The target is a BON domain-containing protein from Planctomycetota.

Target sequence, possibly a single domain: MDLRIQDRASKQIAECVERLVRSRTGGRIRNLKVEVTNREIILSGRTTTYYDKQLATHAALAALEDFSLTNEIEVC

Starting nanobody binder, numbered sequentially along the chain: QLQLVESGGGLVQAGGSMRLSCAASRNVPLLYMGWHRQAPGKQRELVAKIILDLPFYADSVKGRFTISRDNTKNTVYLQMNSLKVEDTAVYYCAAFSRSTLESYWGQGTQVTVSS

The two are predicted to dock like this:
């Protein structure tokens, strides 16, 4: 499989997930970053409530239920 | 409103082939299109999904089913070969819109594989 096609697709997937997470969390996650590689989603950023961290998890999995998710968003 | 229009289901003998099609009613940017199925008394399960240009398959159909997409028409196809009675189910088209950030589902099409 061409790695350049996978890399471009991963960036587009990450952009879509980022928009979804921002929409569902009302933009309350600061410095939100989404990385997508090989069926894995990694979320990072900072927020003030565990509720928003949980919403981010649910939003990402609603879009890509078959991917594994690592939620590194800090609640502080 | 985005609608998914499925076609191609029906009755087929075991060992046979069938092709399902699903077209989105509007040409909008989609993250993925794909197929799920539900047999009587069972939970709905993923069959195949194409995320942008990347296909994904359930283990139970690998090597027998092929998903493909016509990017110019927002249409997805599922070629089903070497069909088994266990493939009997209602097959649902699904898509996720990049513009609305919502999932959409078709009404389903029956596939019946007879021995």
């Amino acid at each position: 499989m061409d790695l350049r096609i996978q890399d471009r697709a991963s960036k587009q997937i990450a952009e879509c997930v980022e928009r979804l997470v921002r929409s569902r969390t009302g933009g309350r996650i600061r410095n939100l970053k989404v990385e997508v590689t090989n069926r894995e989603i990694i979320l990072s950023g900072r927020t003030t409530t565990y509720y928003d961290k949980q919403l981010a998890t649910h939003a990402a999995l609603a879009a890509l239920e078959d991917f594994s998710l690592t939620n590194e968003i800090e609640v502080c | 409103q985005l609608q998914l229009v499925e076609s191609g289901g029906g009755l087929v003998q075991a060992g046979g082939s069938m092709r399902l099609s699903c077209a989105a009613s509007r040409n909008v940017p989609l993250l993925y299109m794909g197929w799920h199925r539900q047999a009587p008394g069972k939970q709905r399960e993923l069959v195949a999904k194409i995320i942008l240009d990347l296909p994904f398959y359930a283990d139970s159909v690998k090597g027998r089913f092929t998903i493909s997409r016509d990017n110019t028409k927002n249409t997805v196809y599922l070629q089903m070969n070497s069909l088994k009675v266990e493939d009997t189910a209602v097959y649902y088209c699904a898509a996720f819109s990049r513009s609305t950030l919502e999932s959409y589902w078709g009404q389903g099409t029956q596939v019946t594989v007879s021995s």

All structures and binding effects described here are computed rather than measured.

Does swapping binder Ile51 to Val increase binding, decrease it, or leave it unchanged? It increases predicted binding over the starting design. In CDR2, isoleucine rests against target Ile13 and Phe67, while valine keeps Ile13 and meets target Leu64 in place of Phe67. A branched side chain one carbon smaller may fit this hydrophobic patch more comfortably. The Val51 design becomes the baseline, on which the next step is built and against which it is judged.

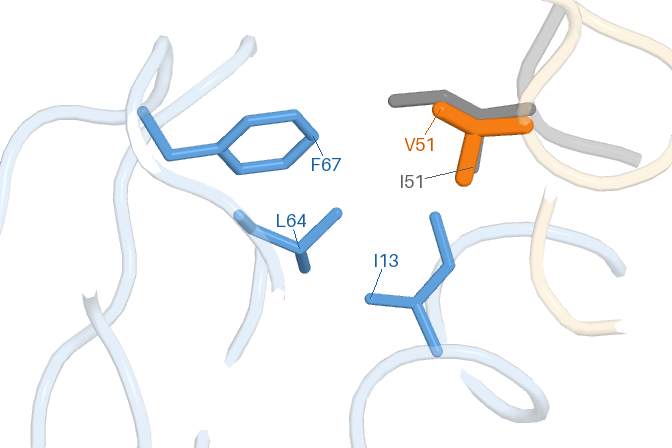
Ile51 to Val, with the old side chain in gray, the new one in orange, and target Ile13, Leu64 and Phe67 in blue. These views use one predicted model apiece and draw its polar contacts as dashes; the text counts only contacts that most of the models share.

How should the Phe56 to Ile variant rank against the baseline? Above it, in predicted binding. Both side chains at this CDR2 position lie against target Arg39 and Phe67, so those contacts need no aromatic ring. Elsewhere, binder His36 gains a hydrogen bond to target Glu65, and binder Leu54 loses its packing against target Ala9. The benefit may come from a small resettling of the interface. Ile56 is carried forward.

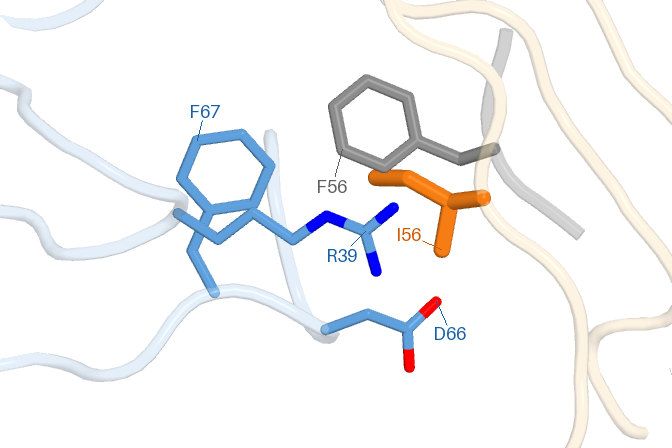
Phe56 to Ile, beside target Arg39, Asp66 and Phe67.

Should Leu54 to Val be considered a gain-of-binding swap? No, its predicted effect is neutral. This CDR2 leucine only grazes target Arg39, and valine only grazes target Ala9. Neither is much engaged, which probably explains why shortening the side chain matters so little. The baseline keeps Leu54.

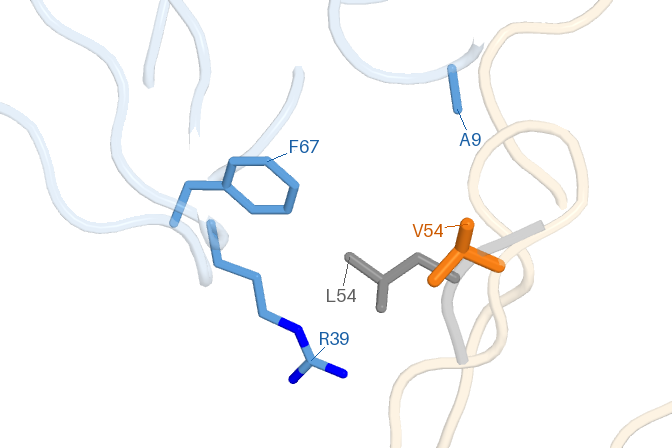
Leu54 to Val, with target Ala9, Arg39 and Phe67.

Is Tyr32 to Val a neutral change as far as binding goes? No, it is predicted to be highly detrimental. The CDR1 tyrosine makes only light contact with target Ala63 and Leu64, yet with valine the binder cannot be placed reliably on the target. Such light contact hardly explains so large a loss, though the ring may cover this surface or support the binder's loops in a way valine cannot. Tyr32 stays.

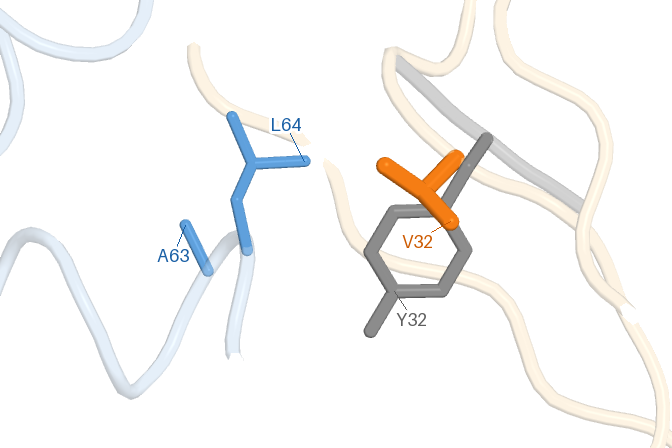
Tyr32 to Val, laid onto the baseline pose near target Ala63 and Leu64.

With Leu54 to Pro, does the binder become less sticky toward the target? Yes, it is modelled as less sticky. Where leucine brushes target Arg39, the proline variant forms a backbone hydrogen bond to it. Binder Asp53 also gains a backbone hydrogen bond to target Gln6, and binder Leu52 trades target Gln12 for Phe67. However, binder His36 loses its bond to target Glu65, and binder Leu46 leaves target Asp66. Proline restricts the backbone and may reshape CDR2 at a cost the new bonds do not repay. The swap is dropped.

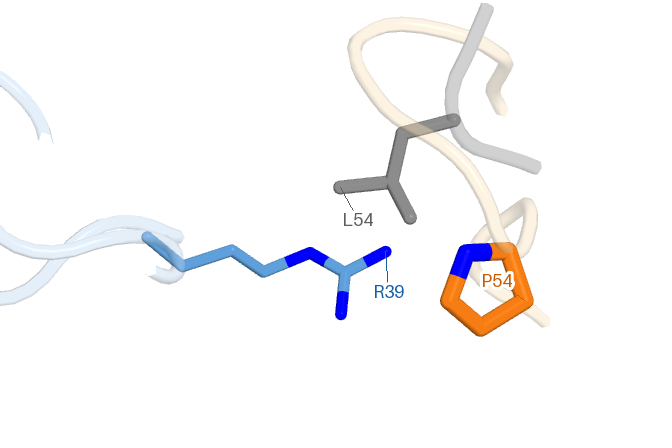
Leu54 to Pro near target Arg39, with the baseline binder laid onto the variant's pose.

If the binder carries Tyr32 to Trp, does its binding get stronger? Yes, it is predicted to get stronger. Tyrosine's glancing contact with target Ala63 and Leu64 gives way to a hydrogen bond with the Ala63 backbone. Tryptophan has an NH donor on a broad, rigid ring, which plausibly suits a backbone carbonyl at the end of a helix. The gain comes even though binder His36 loses its bond to target Glu65 and binder Phe96 loses contact with target Leu20. Trp32 joins the baseline.

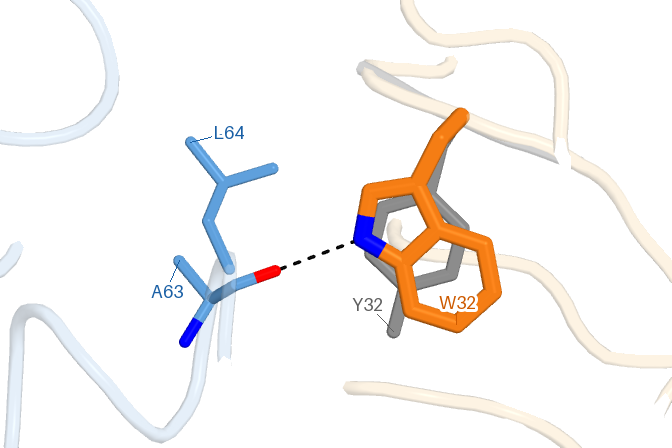
Tyr32 to Trp, beside target Ala63 and Leu64.

Taken together, do Asp53 to Tyr, Leu54 to Phe and Leu101 to Arg increase binding, decrease it, or leave it unchanged? They sharply decrease predicted binding, and no dependable pose emerges. In the baseline, CDR2 residues Asp53 and Leu54 are peripheral, the first skimming target Ile5 and Ala9, the second target Arg39. Leu101 in CDR3 sits against target Arg19 and Leu20, so arginine there would replace a hydrophobic contact with one positive charge beside another. That is a plausible cause, but this step does not isolate it. None of the swaps is kept.

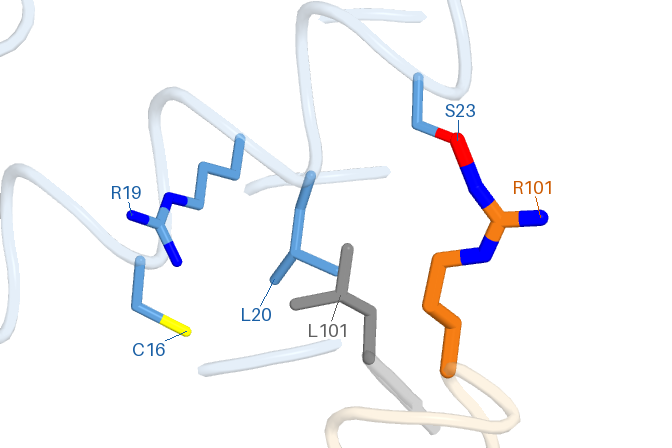
Leu101 to Arg, with target Cys16, Arg19, Leu20 and Ser23.

Where does the Leu31 to Lys variant rank relative to the baseline? Far below it, in computed binding. Leu31 in CDR1 nestles among target Ile13, Cys16 and Leu64, whereas the lysine variant has no trustworthy placement. Burying a charge among these nonpolar side chains would probably strip away its water without offering a partner in return. Leu31 remains.

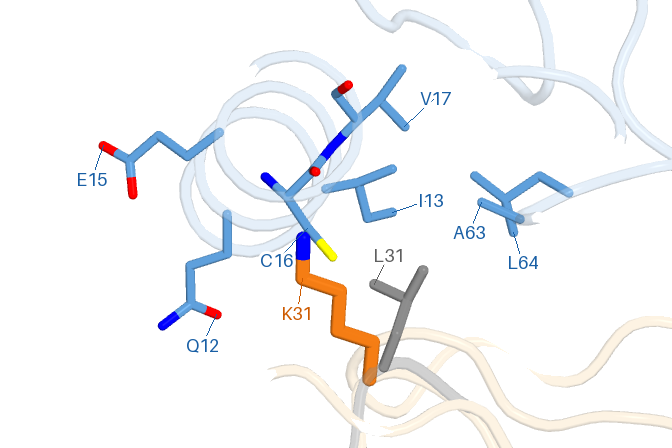
Leu31 to Lys, laid onto the baseline pose among target residues including Ile13, Cys16 and Leu64.

Do Leu31 to Tyr, Phe96 to Met and Ser99 to Thr make a gain-of-binding variant? No, predicted binding falls steeply. In the baseline, binder Leu31 contacts target Ile13, Cys16 and Leu64, while in CDR3 Phe96 meets target Ala63 and Ser99 skims target Arg19. None of the replacements holds a lasting contact. The binder shifts, bringing its Trp32 against target Cys16, but its Lys49 salt bridge and Leu46 contact with target Asp66 disappear, as does its Ile56 contact with target Arg39. Tyrosine may be too bulky for leucine's site, although the blame cannot be divided. The baseline stands.

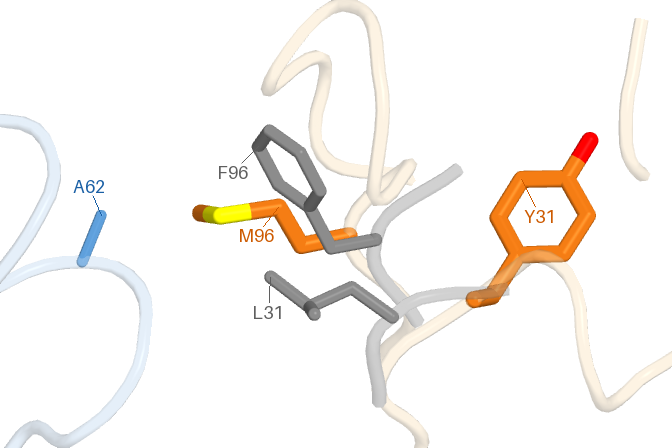
Leu31 to Tyr and Phe96 to Met near target Ala62, with the baseline binder laid onto the variant's pose.

Is Val28 to Ser neutral for binding? Yes, it is predicted to be neutral. Neither residue at this CDR1 position stays in contact with the target, so trading a nonpolar side chain for a small polar one apparently leaves the interface undisturbed. The baseline retains Val28.

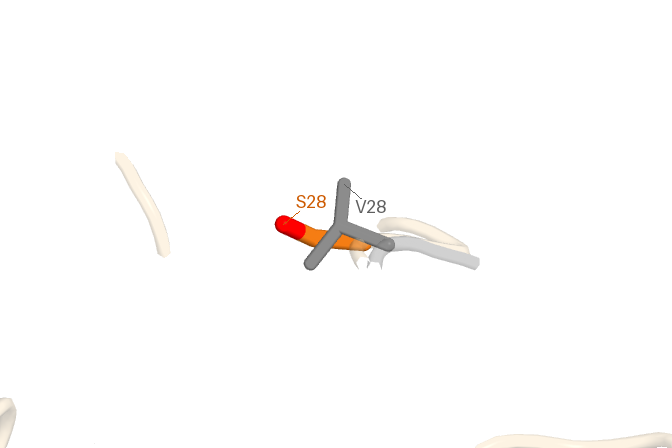
Val28 to Ser, with no target residue near enough to be drawn.

With Lys49 to Tyr, Asp53 to Met and Phe96 to Tyr, does the binder become less sticky? Yes, it is expected to be much less sticky, and its position on the target becomes uncertain. Tyrosine cannot reproduce the salt bridge from Lys49 in CDR2 to target Asp66. Binder Phe96, which leans on target Ala63, acquires a hydroxyl that may be hard to accommodate, while binder Asp53 has only faint contacts with target Ile5 and Ala9 to lose. The tyrosines seem the likelier causes, but neither is tested alone. All three swaps are set aside.

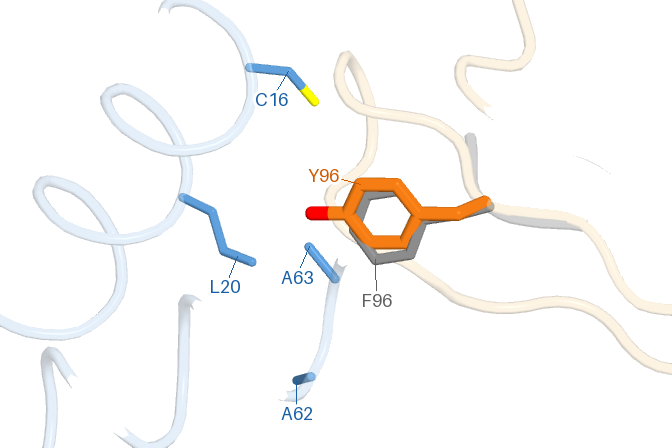
Phe96 to Tyr, laid onto the baseline pose with target Cys16, Leu20, Ala62 and Ala63.

Would Arg98 to Phe strengthen the binder's hold on the target? No, it is predicted to weaken it greatly. Arg98 in CDR3 lies against target Cys16 and makes a backbone hydrogen bond to target Arg19. Phenylalanine preserves both and adds packing against Arg19, so the contacts do not explain the loss. An extra contact is no guarantee of a better design. Arg98 stays.

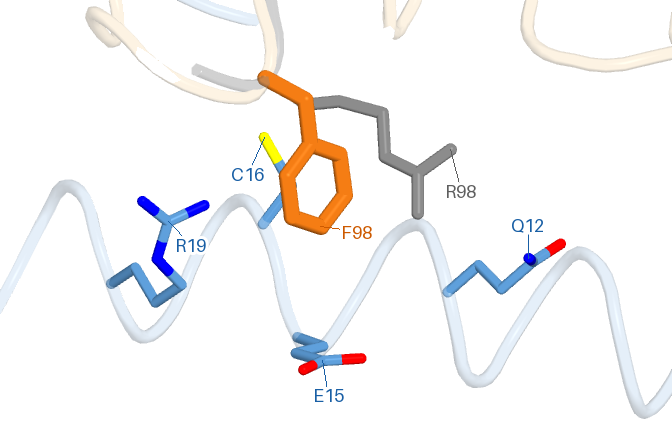
Arg98 to Phe, with target Gln12, Glu15, Cys16 and Arg19.

Is binding increased, decreased or unchanged by Leu31 to Tyr, Lys49 to Arg and Ile56 to Trp together? Predicted binding is greatly decreased, with no convincing pose. Each swap enlarges an engaged binder residue: Leu31 against target Ile13, Cys16 and Leu64, Lys49 paired with target Asp66, and Ile56 against target Arg39 and Phe67. Arginine keeps the positive charge but changes its reach and shape. Crowding is a reasonable guess, though it cannot be pinned on one site. The baseline is unchanged.

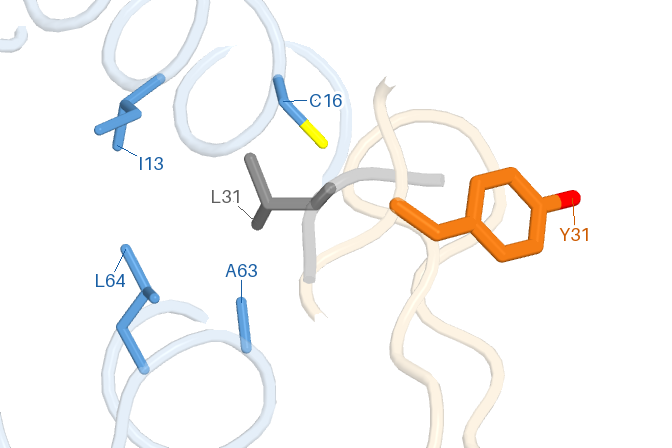
Leu31 to Tyr, laid onto the baseline pose with target Ile13, Cys16, Ala63 and Leu64.

How should a variant with Trp32 to Phe, Leu52 to Val and Arg98 to Met rank against the baseline? Below it, in modelled binding. Phenylalanine lacks tryptophan's donor, so the bond to the backbone of target Ala63 gives way to slight contact with Ala63 and Leu64. Val52 in CDR2 keeps leucine's contacts with target Ala9, Gln12 and Ile13, and binder Met98 keeps arginine's with target Cys16 and Arg19. Binder Val51 and Phe96 gain packing against target Phe67 and Cys16 respectively, and binder Leu101 gains a backbone hydrogen bond to target Arg24. The missing tryptophan bond is the most visible suspect, though unproven. No swap is carried forward.

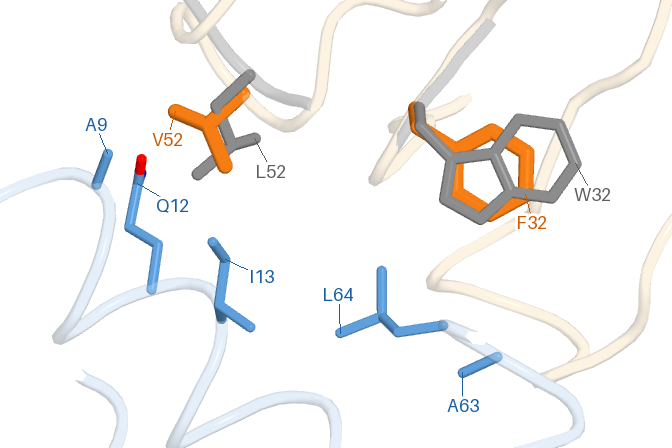
Leu52 to Val and Trp32 to Phe, with target Ala9, Gln12, Ile13, Ala63 and Leu64.

Does Phe96 to Leu count as a gain-of-binding swap? No, it brings a large predicted loss. The binder's phenylalanine rests on target Ala63, and the leucine variant finds no reliable pose. Since leucine is also hydrophobic, the size and flat shape of the ring probably matter, whether for meeting the target or for supporting CDR3. Phe96 is retained.

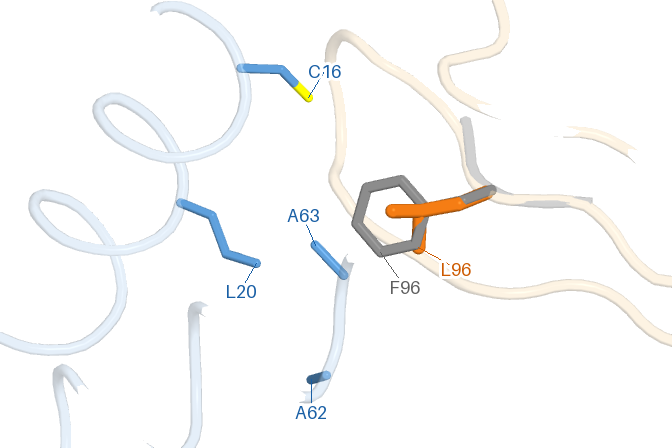
Phe96 to Leu, laid onto the baseline pose beside target Cys16, Leu20, Ala62 and Ala63.

Is the combination of Leu52 to Val, Pro55 to Ile and Ser103 to Arg neutral for binding? No, it is predicted to be beneficial. Ser103 in CDR3 has no stable contact, but the longer, positive arginine forms a salt bridge with target Glu65 and a hydrogen bond to the backbone of target Ala62. In CDR2, Val52 keeps target Ala9 and Gln12 but loses Ile13, and Ile55 just reaches target Arg39 where proline has no regular partner. Binder Phe96 gains target Cys16, while binder Leu31, Leu46 and Ile56 lose target Leu64, Asp66 and Phe67 respectively. The arginine's bonds offer an attractive explanation, but the credit belongs to the whole step. All three swaps enter the baseline.

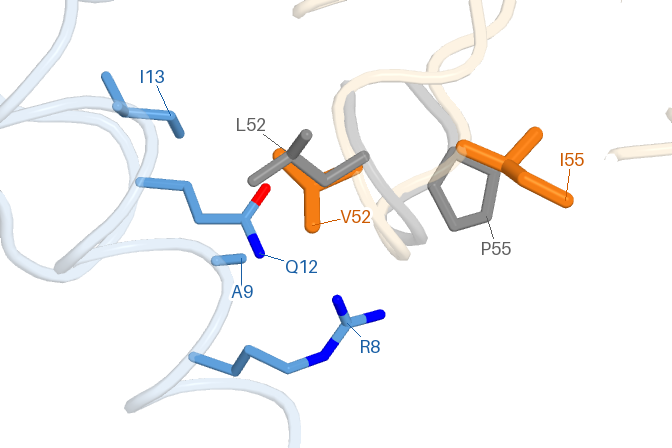
Leu52 to Val and Pro55 to Ile, with target Arg8, Ala9, Gln12 and Ile13.

Does Trp32 to Ala make the binder less sticky toward the target? Yes, far less sticky in the prediction. Tryptophan's hydrogen bond to the backbone of target Ala63 vanishes, and alanine makes no persistent contact. Together with the valine result, this suggests that the position needs a large ring. Trp32 stays.

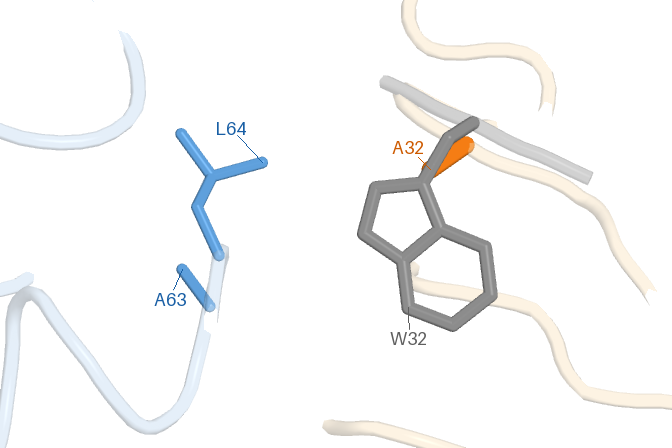
Trp32 to Ala, beside target Ala63 and Leu64.

If the binder carries Arg98 to Gln, does its binding get stronger? No, computed binding stays about the same. Glutamine keeps the backbone hydrogen bond to target Arg19 and adds contact with target Cys16, while binder Val51 picks up target Phe67. A positive charge therefore seems unnecessary here, and a flexible polar side chain serves about as well. The baseline keeps Arg98.

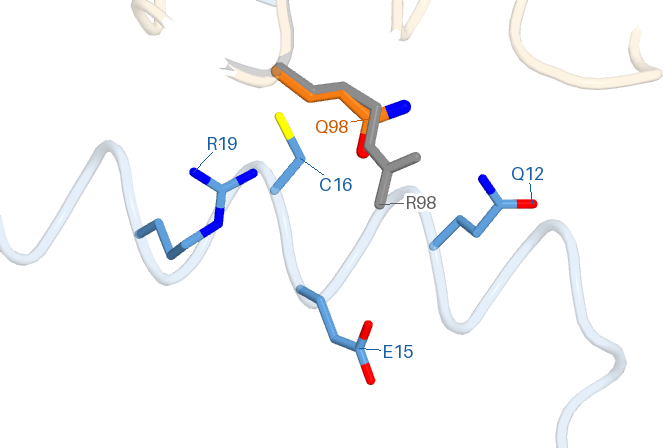
Arg98 to Gln, with target Gln12, Glu15, Cys16 and Arg19.

The best design in the series carries Tyr32 to Trp, Ile51 to Val, Leu52 to Val, Pro55 to Ile, Phe56 to Ile and Ser103 to Arg. It ranks far above the start in predicted binding, and its interface is modelled with confidence.

Its sequence is: QLQLVESGGGLVQAGGSMRLSCAASRNVPLLWMGWHRQAPGKQRELVAKIVVDLIIYADSVKGRFTISRDNTKNTVYLQMNSLKVEDTAVYYCAAFSRSTLERYWGQGTQVTVSS

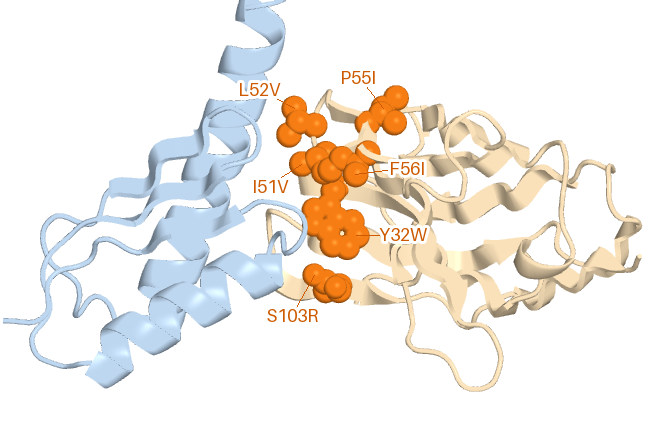
The whole final complex, with the target in pale blue, the binder in pale orange, and side chains that differ from the start as orange spheres.

Against this target, the predictions favor a hydrophobic center of well-fitted side chains. Binder Leu31 covers target Ile13 and Cys16, and binder Phe96 spans target Cys16, Leu20 and Ala63. In CDR2, compact branched residues do well, with Val51 on target Ile13 and Leu64, Val52 on target Ala9 and Gln12, and Ile56 on target Arg39. Binder Leu101 extends the packing to target Arg19 and Leu20. Around this center, the favored design supplies polar partners for the target stretch from Ala62 to Asp66: Trp32 for the Ala63 backbone, Lys49 for Asp66, and Arg103 for Glu65 and the Ala62 backbone, although those two charged binder positions are only varied alongside others.

On the binder, the predictions argue against lysine at 31, a small side chain at 32, proline at 54, leucine at 96 and phenylalanine at 98, and against enlarging several engaged residues at once. They tolerate serine at 28, valine at 54 and glutamine at 98, so the room for variation seems to lie where a residue is peripheral or bonds through its backbone.